# Fitting a minibinder to the 14 kDa subunit of replication protein A

The binder covers a surface made of the target's N-terminal tail, an aromatic stretch of helix and the loops around it, with charged side chains along the rim. The target is the replication protein A 14 kDa subunit from Collembola (springtails), possibly just one domain of it. All structures and binding outcomes here come from computation, not experiment.

Target sequence: MSTEGVARQRVNGALMNQYHGKPICVLGYILKADGGTSFQVKSSDGAQINVRLKQPISEPLSGLVEVYGIGQGKNLVLADGYTTFAEEVSAKFDIVTYNEYVKLINTTDEDNPWKLRT

Starting binder, 92 residues: MKLRIILEDGEELVKEVDIEEVETAEKLAEVAVELLEEYLEENGLDDYDAILIFIYSASTYDPSEGEYPAMADVYFPGKNEPYTIRMLIKLE

Backbone model:
């Protein structure tokens, strides 16, 4: 095992602006997909996020999606990829708890209850 | 019973557990962290600051279902972004 994968911070809509120009991961539900190079996602805090891909979408998108890319301002991701989830996983996914997890991991060290082992 | 973690790279981590050790999603996550700590340390990656696990179906967790998609975010010193490991946790 190695750590050579790309590190990406999980964000919700409220955190997008802090991560302008940085690699991020946004998880949410497909709101609209036009079959071209863009779609819209309702992030874990309910924000509408526009996603722009460099390549056309090759399959219908619905349900839960995890988007990887560079954040652009408050509501756009210049995406280099995404992961879809099986319908049964999407149906059981605890988006409310996920949003709390996103908020927690973006808390400063002083406020982070997930203090590292020492 | 066995708790088995199947990592994206095909590695499998296994531990014998009692039903009490996995009766809640929080307890399942604690066992999973223990296994991941051992795995990372065995692979020379023992300089992590934290491992955080999210069980995708935590709010409806039922030990009888036996399969739990999950992810672990591993934080290393000096980095604000985690390294994410995806996995399937199985109880058998």
């Amino acid at each position: 095992m190695s750590t050579e994968g790309v590190a990406r911070q999980r964000v919700n809509g409220a955190l997008m602006n802090q991560y302008h120009g940085k690699p991020i991961c946004v998880l949410g539900y497909i709101l609209k997909a036009d079959g071209g190079t863009s779609f819209q996602v309702k992030s874990s805090d309910g924000a509408q996020i526009n996603v722009r891909l460099k390549q056309p979408i090759s399959e219908p998108l619905s349900g839960l999606v995890e988007v990887y890319g560079i954040g652009q301002g408050k509501n756009l991701v210049l995406a280099d990829g995404y992961t879809t989830f099986a319908e049964e996983v999407s149906a059981k996914f605890d988006i409310v708890t996920y949003n709390e997890y996103v908020k927690l991991i973006n808390t400063t060290d002083e406020d982070n209850p997930w203090k590292l082992r020492t | 019973m066995k708790l088995r973690i199947i990592l994206e790279d095909g590695e499998e981590l296994v531990k014998e557990v009692d039903i009490e050790e996995v009766e809640t999603a929080e307890k399942l996550a604690e066992v999973a962290v223990e296994l991941l700590e051992e795995y990372l340390e065995e692979n020379g990656l023992d300089d992590y600051d934290a491992i955080l696990i999210f069980i995708y179906s935590a709010s409806t967790y039922d030990p009888s279902e036996g399969e739990y998609p999950a992810m672990a975010d591993v934080y290393f010193p000096g980095k604000n972004e985690p390294y994410t490991i995806r996995m399937l946790i199985k109880l058998e």

Each round edits the baseline, meaning the best design so far, and is judged against it.

## The rim and the N-terminal tail

Round 1 combines Glu65Pro, Asp73Asn and Glu81Asp, and predicted binding is weaker. In the baseline, Glu65 and Asp73 form salt bridges with the target's Lys92 and Arg10, while Glu81 lies against target residues 7 to 9. The variant has no reliable pose, so lost charge pairing is only a possible cause.

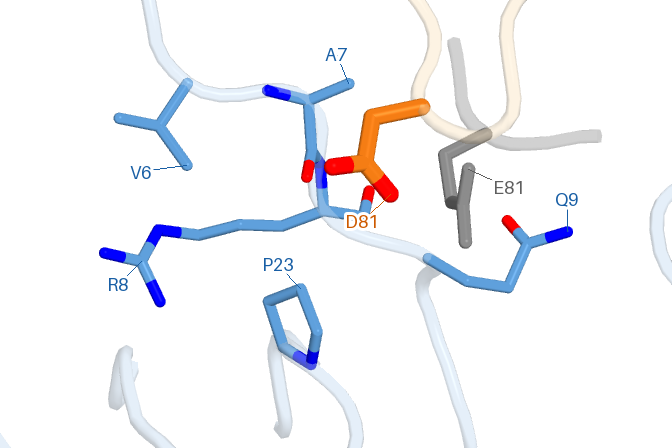
Glu81Asp overlaid on the earlier pose near the target's Ala7, Arg8 and Gln9, with the old side chain gray, the new one orange and target residues blue. Dashes in these pictures mark polar contacts in a single prediction; the text follows the consensus of the predictions, so the two can differ.

In round 2, Asp9Tyr, Tyr48Asp and Glu81Asn are expected to reduce affinity. Asp9 only grazes the target's Met1 and Tyr48 has no lasting contact, leaving Glu81 as the main interface residue changed. With the variant's placement uncertain, blame cannot be assigned.

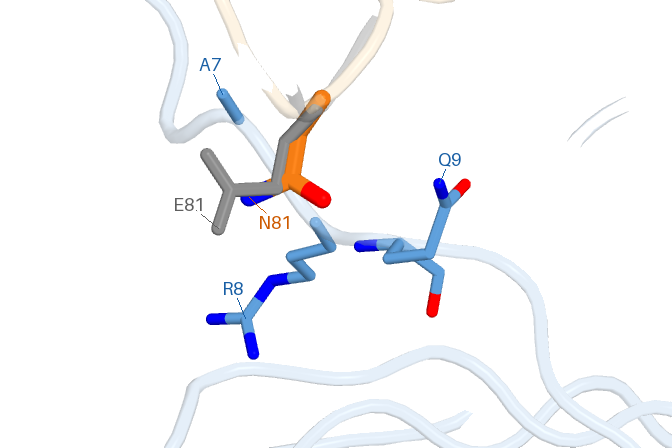
Glu81Asn overlaid on the earlier pose beside the target's Ala7, Arg8 and Gln9.

## The aromatic patch

Round 3 brings Leu45Val, Leu52Gln and Ser59Glu, which are predicted to impair binding. Leu45 rests on the target's Met1 and Thr3, Leu52 on its Tyr101 and Trp114, and Ser59 hydrogen-bonds to its Asp94. No dependable pose emerges; plausibly, glutamine suits the rings poorly and glutamate repels the aspartate.

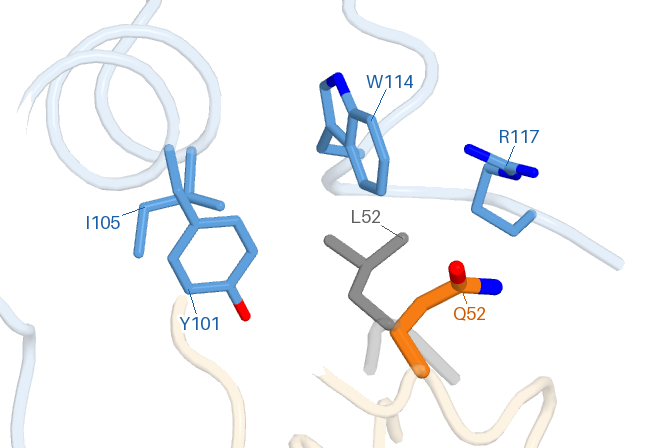
Leu52Gln near the target's Tyr101, Ile105 and Trp114.

With Leu45Lys, Met71Trp and Arg86Phe in round 4, predicted binding weakens. Met71 fits against the target's Arg10, Tyr98 and Tyr101, where a rigid tryptophan may be too bulky. The edits also replace Leu45 at the target's tail and remove Arg86's salt bridge to its Glu66. The variant cannot be placed with confidence.

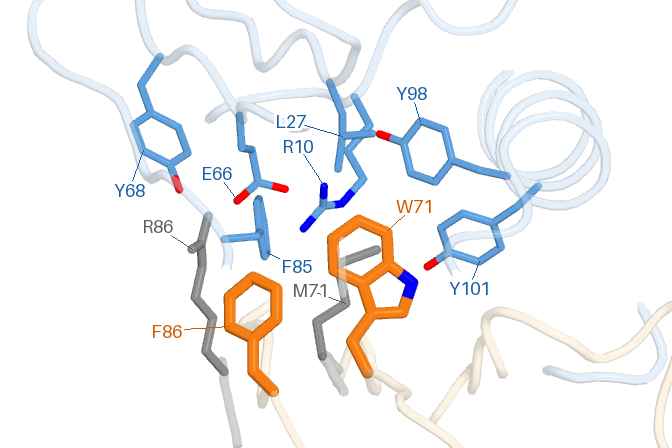
Met71Trp and Arg86Phe among the target's Arg10, Glu66, Tyr68, Tyr98 and Tyr101.

Round 5, Glu41Lys with Tyr56Ala and Tyr83Leu, is expected to lower affinity. Glu41 has no steady partner, but Tyr56 covers the target's Phe85 and Phe93, and Tyr83 meets its Thr3 and Gly5. Losing both rings probably costs packing, although no trustworthy pose confirms it.

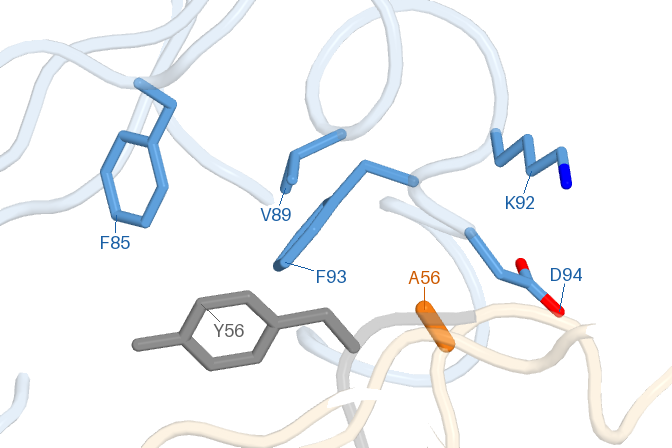
Tyr56Ala beside the target's Phe85, Val89 and Phe93.

## Along the binder's fifth strand

Round 6 makes the single edit Pro82Asp, and predicted binding is much stronger. Pro82 leans on the target's Gln9, whereas the aspartate only brushes its Val6, Ala7 and Trp114. The pose shifts: the binder's Glu81 leaves the target's Arg8 and Gln9, Ala50 reaches the target's Pro113, and Leu52 gains packing on its Leu104 and a backbone hydrogen bond to its Tyr101. The benefit seems to come from this repositioning, perhaps because removing proline frees the strand's backbone. This design becomes the baseline.

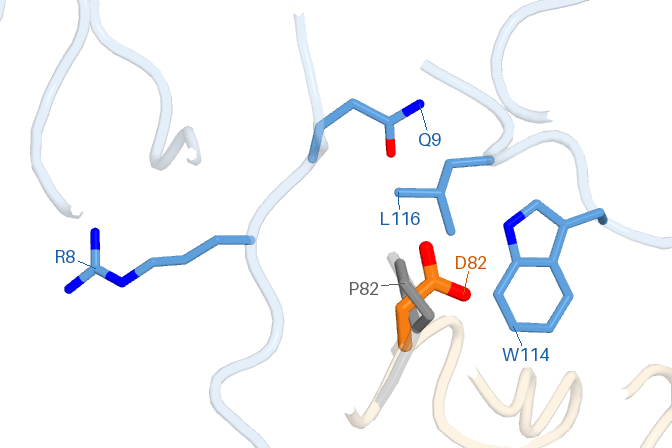
Pro82Asp with the target's Arg8, Gln9, Trp114 and Leu116.

Tyr56Ala, Ser59Gly and Arg86Asn, in round 7, are predicted to impair binding severely. Tyr56 now sits on the target's Phe85, Val89 and Phe93, Ser59's backbone bonds to its Asp94, and Arg86 engages its Glu66 and Tyr68. All three side chains shrink, which could strip away support, but the resulting pose is too uncertain to read.

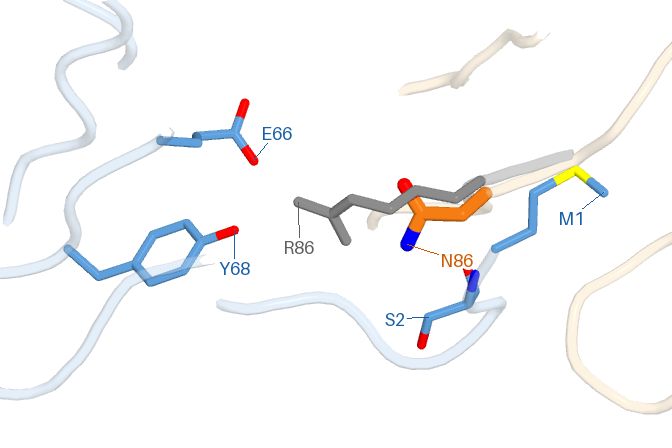
Arg86Asn overlaid on the earlier pose near the target's Glu66 and Tyr68.

In round 8, Glu8Leu, Tyr83Asn and Met87Val leave predicted binding far weaker. Glu8 hydrogen-bonds to the target's Ser2, which a leucine side chain cannot do, and Tyr83 rests on its Gly5. Met87 has no stable target contact. A looser hold on the tail is conceivable, though no clear pose is found.

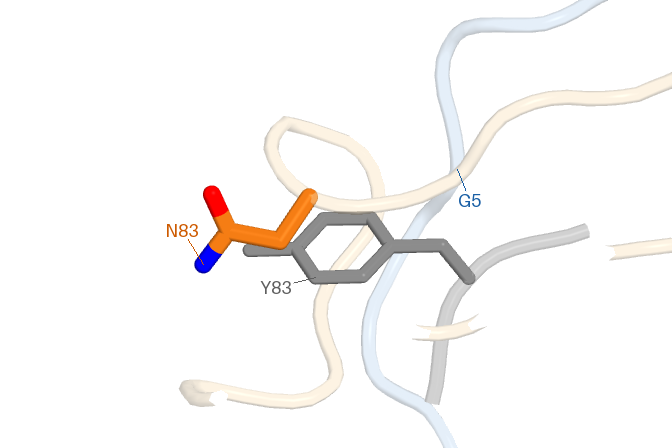
Tyr83Asn overlaid on the earlier pose next to the target's Gly5.

Round 9 tests Glu81Arg, and expected affinity is essentially unchanged. Glutamate hardly reaches the target's Ala7, while arginine lies against its Gly5 and Ala7 and hydrogen-bonds to the Gly5 backbone. Contacts with a probably mobile tail may be worth little, and the baseline keeps Glu81.

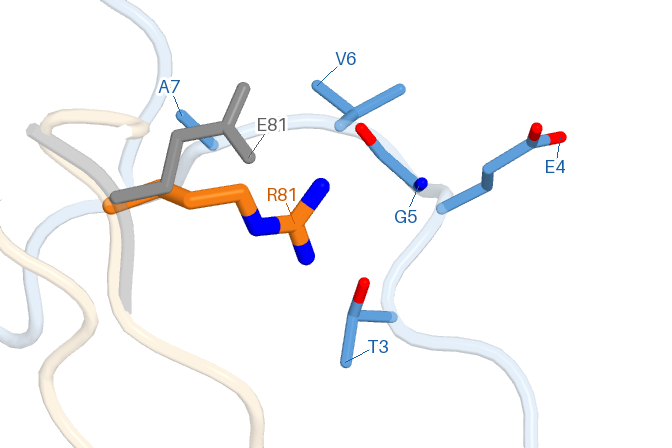
Glu81Arg along the target's tail from Thr3 to Ala7.

Glu81Asn, alone in round 10, is expected to reduce affinity. Asparagine merely skims the target's Val6 and Ala7. Farther away, the binder's Leu52 loses its bond to the target's Tyr101 and its packing on Leu104, and the binder's Ser57 leaves the target's Lys92. Position 81 may favor a long side chain over a particular charge, but its own contacts do not explain this.

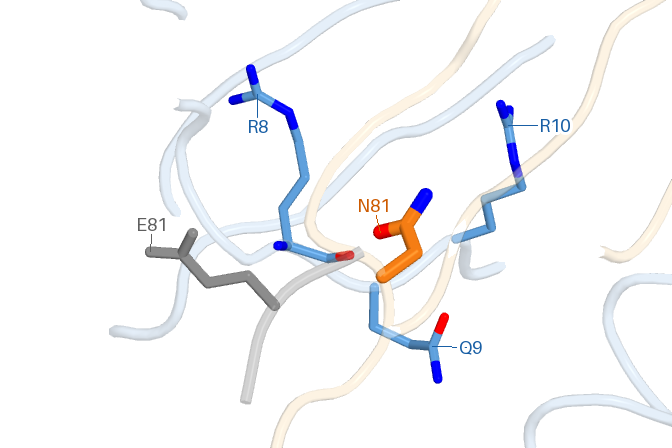
Glu81Asn near the target's Arg8, Gln9 and Arg10, with the old binder overlaid on the new pose.

## The strands facing the target's Tyr101 and Trp114

Round 11 joins Ala50Glu, Phe54Leu and Asp82Leu, and predicted binding drops sharply. Phe54 spans the target's Phe93, Asp94, Thr97, Tyr98 and Tyr101; leucine retains only Thr97 and Tyr98. Glu50 keeps alanine's contacts with the target's Pro113 and Trp114, Leu82 finds its Leu116, and Asn80 gains a bond to its Arg117 backbone. The lost ring is the likeliest cause, though it is not tested alone.

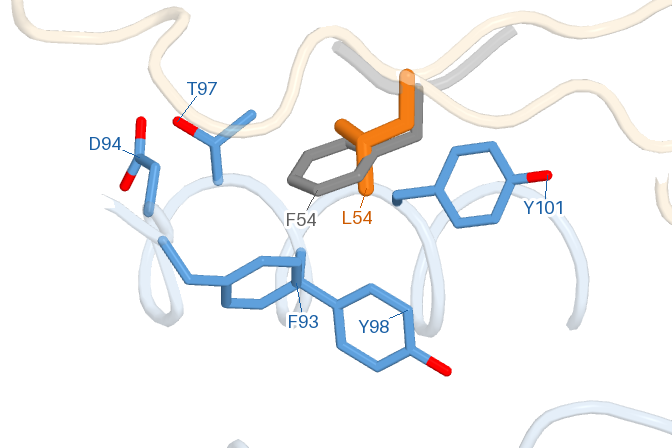
Phe54Leu against the target's Phe93, Thr97, Tyr98 and Tyr101.

For round 12, Leu7Ala, Val74Ser and Arg86Leu are expected to reduce affinity greatly. Arg86 bridges to the target's Glu66, but Leu7 has no steady target contact and Val74 scarcely meets the target's Trp114. Those hydrophobic strand residues may support the binder's own fold. Without a credible pose, that remains a guess.

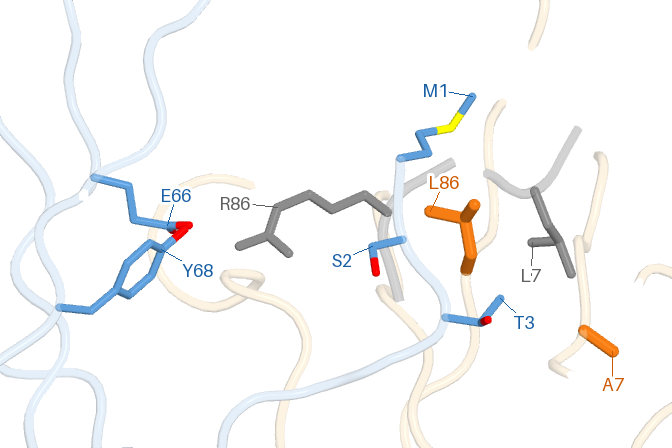
Arg86Leu and Leu7Ala overlaid on the earlier pose, with the target's Met1, Ser2, Glu66 and Tyr68.

Round 13 introduces Asp9His, Ile53Arg and Glu81Asp, and predicted binding is much weaker. Asp9 is now free of the target, Ile53 just grazes its Tyr101, and Glu81 its Ala7. These slight contacts explain little, and the variant's position is unresolved. Arginine at 53 may push a charge into the binder's core.

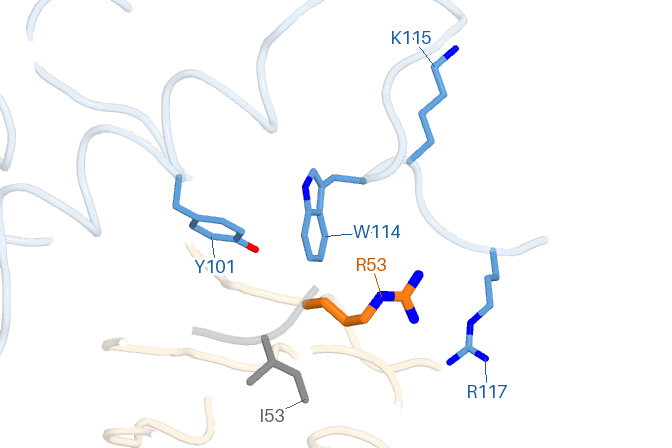
Ile53Arg near the target's Tyr101 and Trp114.

Leu52Lys, in round 14, is predicted to impair binding. Lysine still lies on the target's Tyr101 and Trp114 and trades Leu104 for Ile105, but the backbone bond to Tyr101 disappears. The binder's Met71 also parts from that tyrosine, and Ser57 from the target's Lys92, while Asp82 settles on its Ala7. Together with the glutamine variant, this suggests a site that prefers a nonpolar side chain.

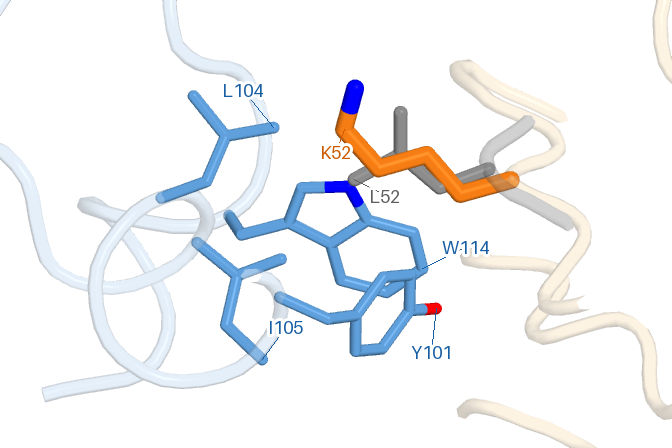
Leu52Lys among the target's Tyr101, Leu104, Ile105 and Trp114.

In round 15, Ser57Val, Met71Gln and Asn80Asp are expected to cut affinity substantially. Ser57 touches the target's Lys92, and Asn80 brushes its Leu116 and Arg117. Glutamine roughly matches Met71's length but would set a polar amide against the target's Tyr98 and Tyr101. That mismatch is an inference, since no convincing pose results.

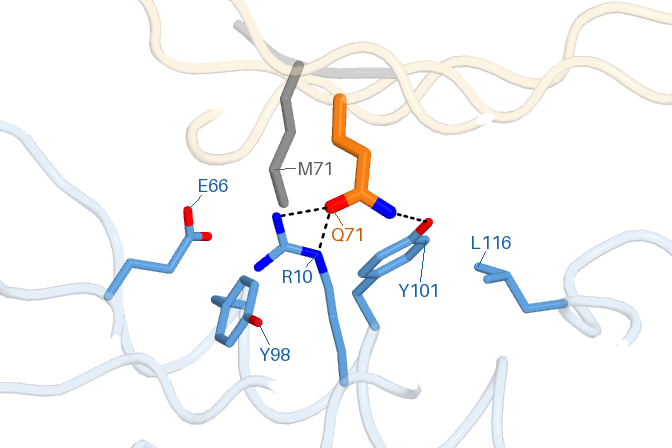
Met71Gln facing the target's Arg10, Tyr98 and Tyr101.

Round 16 combines Ala50Thr, Asp73Thr and Arg86Phe, and predicted binding is stronger. Where Ala50 only made packing contacts, threonine hydrogen-bonds to the target's Pro113 backbone and stays against its Trp114. Thr73 gives up aspartate's salt bridge to the target's Arg10, keeps a hydrogen bond to Tyr101, adds another through its own backbone, and nestles against Ile105 and Trp114. Threonine's hydroxyl and methyl seem suited to this mixed surface.

Phe86 abandons arginine's bonds to the target's Glu66 and Tyr68 but removes a positive charge from beside its Arg10. Elsewhere, Ala58 gains contact with the target's Asp94, while Leu52 loses its bond to the target's Tyr101, Thr84 its bond to the target's Arg10, and Tyr56 its contact with the target's Phe85. No edit can be credited alone, and Arg86Phe also appears in round 4's weaker variant. All three enter the baseline.

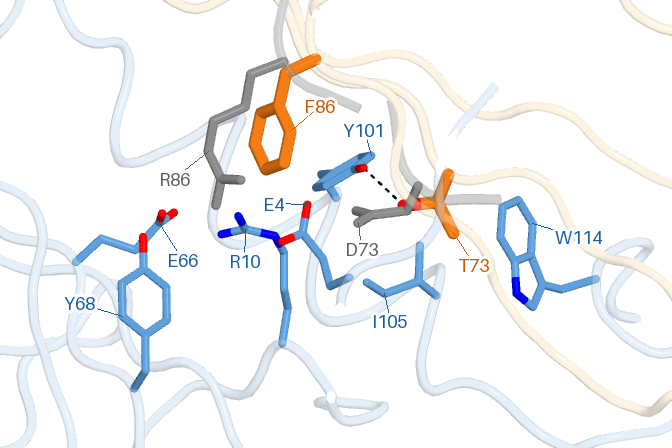
Asp73Thr and Arg86Phe with the target's Arg10, Glu66, Tyr101, Ile105 and Trp114.

## Beside the target's Asp94 and Tyr101

Round 17 applies Ser59Arg, Thr60Glu and Ala72Val, which are predicted to impair binding markedly. Arg59 forms a salt bridge with the target's Asp94, but serine's backbone bond to it is gone. So are Ala58's contact there and Thr73's backbone bond to the target's Tyr101. Positions 60 and 72 stay marginal to the interface. The new charge pair apparently cannot offset the disturbed fit.

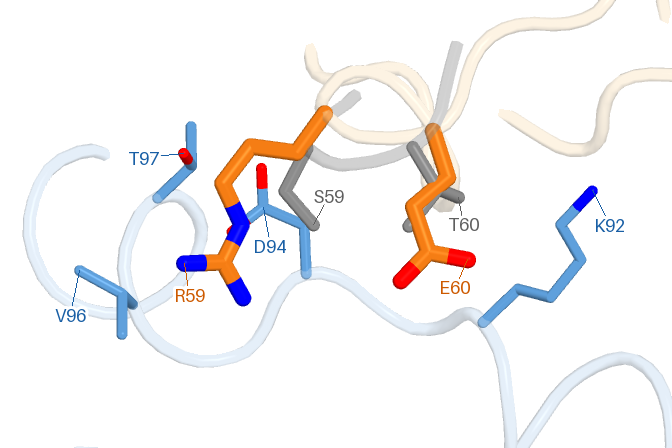
Ser59Arg and Thr60Glu near the target's Lys92 and Asp94.

With Ala72Met in round 18, expected affinity falls. Both side chains barely reach the target's Tyr101, yet the binder's Ala58 loses the target's Asp94, as it does in the variant carrying Val72. Extra bulk may subtly distort the binder; direct contacts offer no explanation.

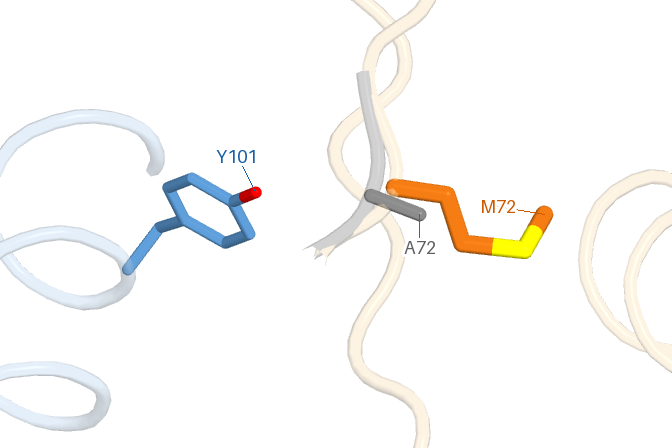
Ala72Met beside the target's Tyr101.

## What this surface asks of a binder

The best design comes from round 16 and carries Ala50Thr, Asp73Thr, Pro82Asp and Arg86Phe. Its modelled interface is confident, and its predicted binding is far stronger than the starting binder's.

Final sequence: MKLRIILEDGEELVKEVDIEEVETAEKLAEVAVELLEEYLEENGLDDYDTILIFIYSASTYDPSEGEYPAMATVYFPGKNEDYTIFMLIKLE

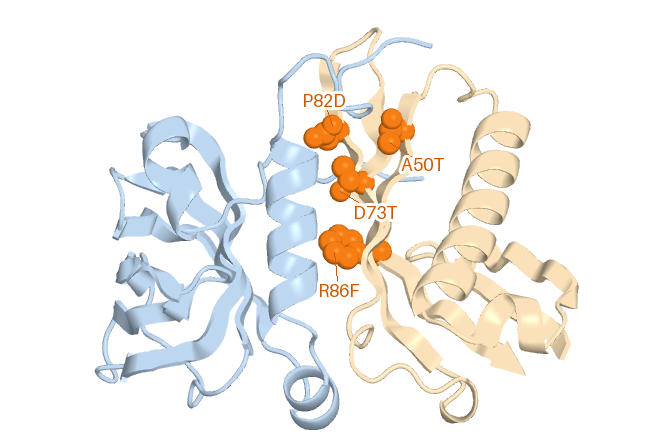
The final complex, with the target pale blue, the binder pale orange and side chains that differ from the start as orange spheres.

The predictions favor a hydrophobic center on the target's Phe93, Tyr98, Tyr101 and Trp114: aromatic rings at binder positions 54 and 56, leucine at 52 and methionine at 71. Around it, they favor threonines at 50 and 73, serine at 59 with backbone bonding to the target's Asp94, glutamate at 65 opposite its Lys92, and Tyr83 against its tail. The clearest single gain comes from aspartate replacing proline at 82, while Arg86's salt bridge appears dispensable.

The predictions disfavor polar side chains at 52 and 71, smaller ones at 54 and 56, added bulk at 72 and a shorter side chain at 81. Of these warnings, only Leu52Lys, Ala72Met and Glu81Asn are tested singly; the rest are inferred from combined edits.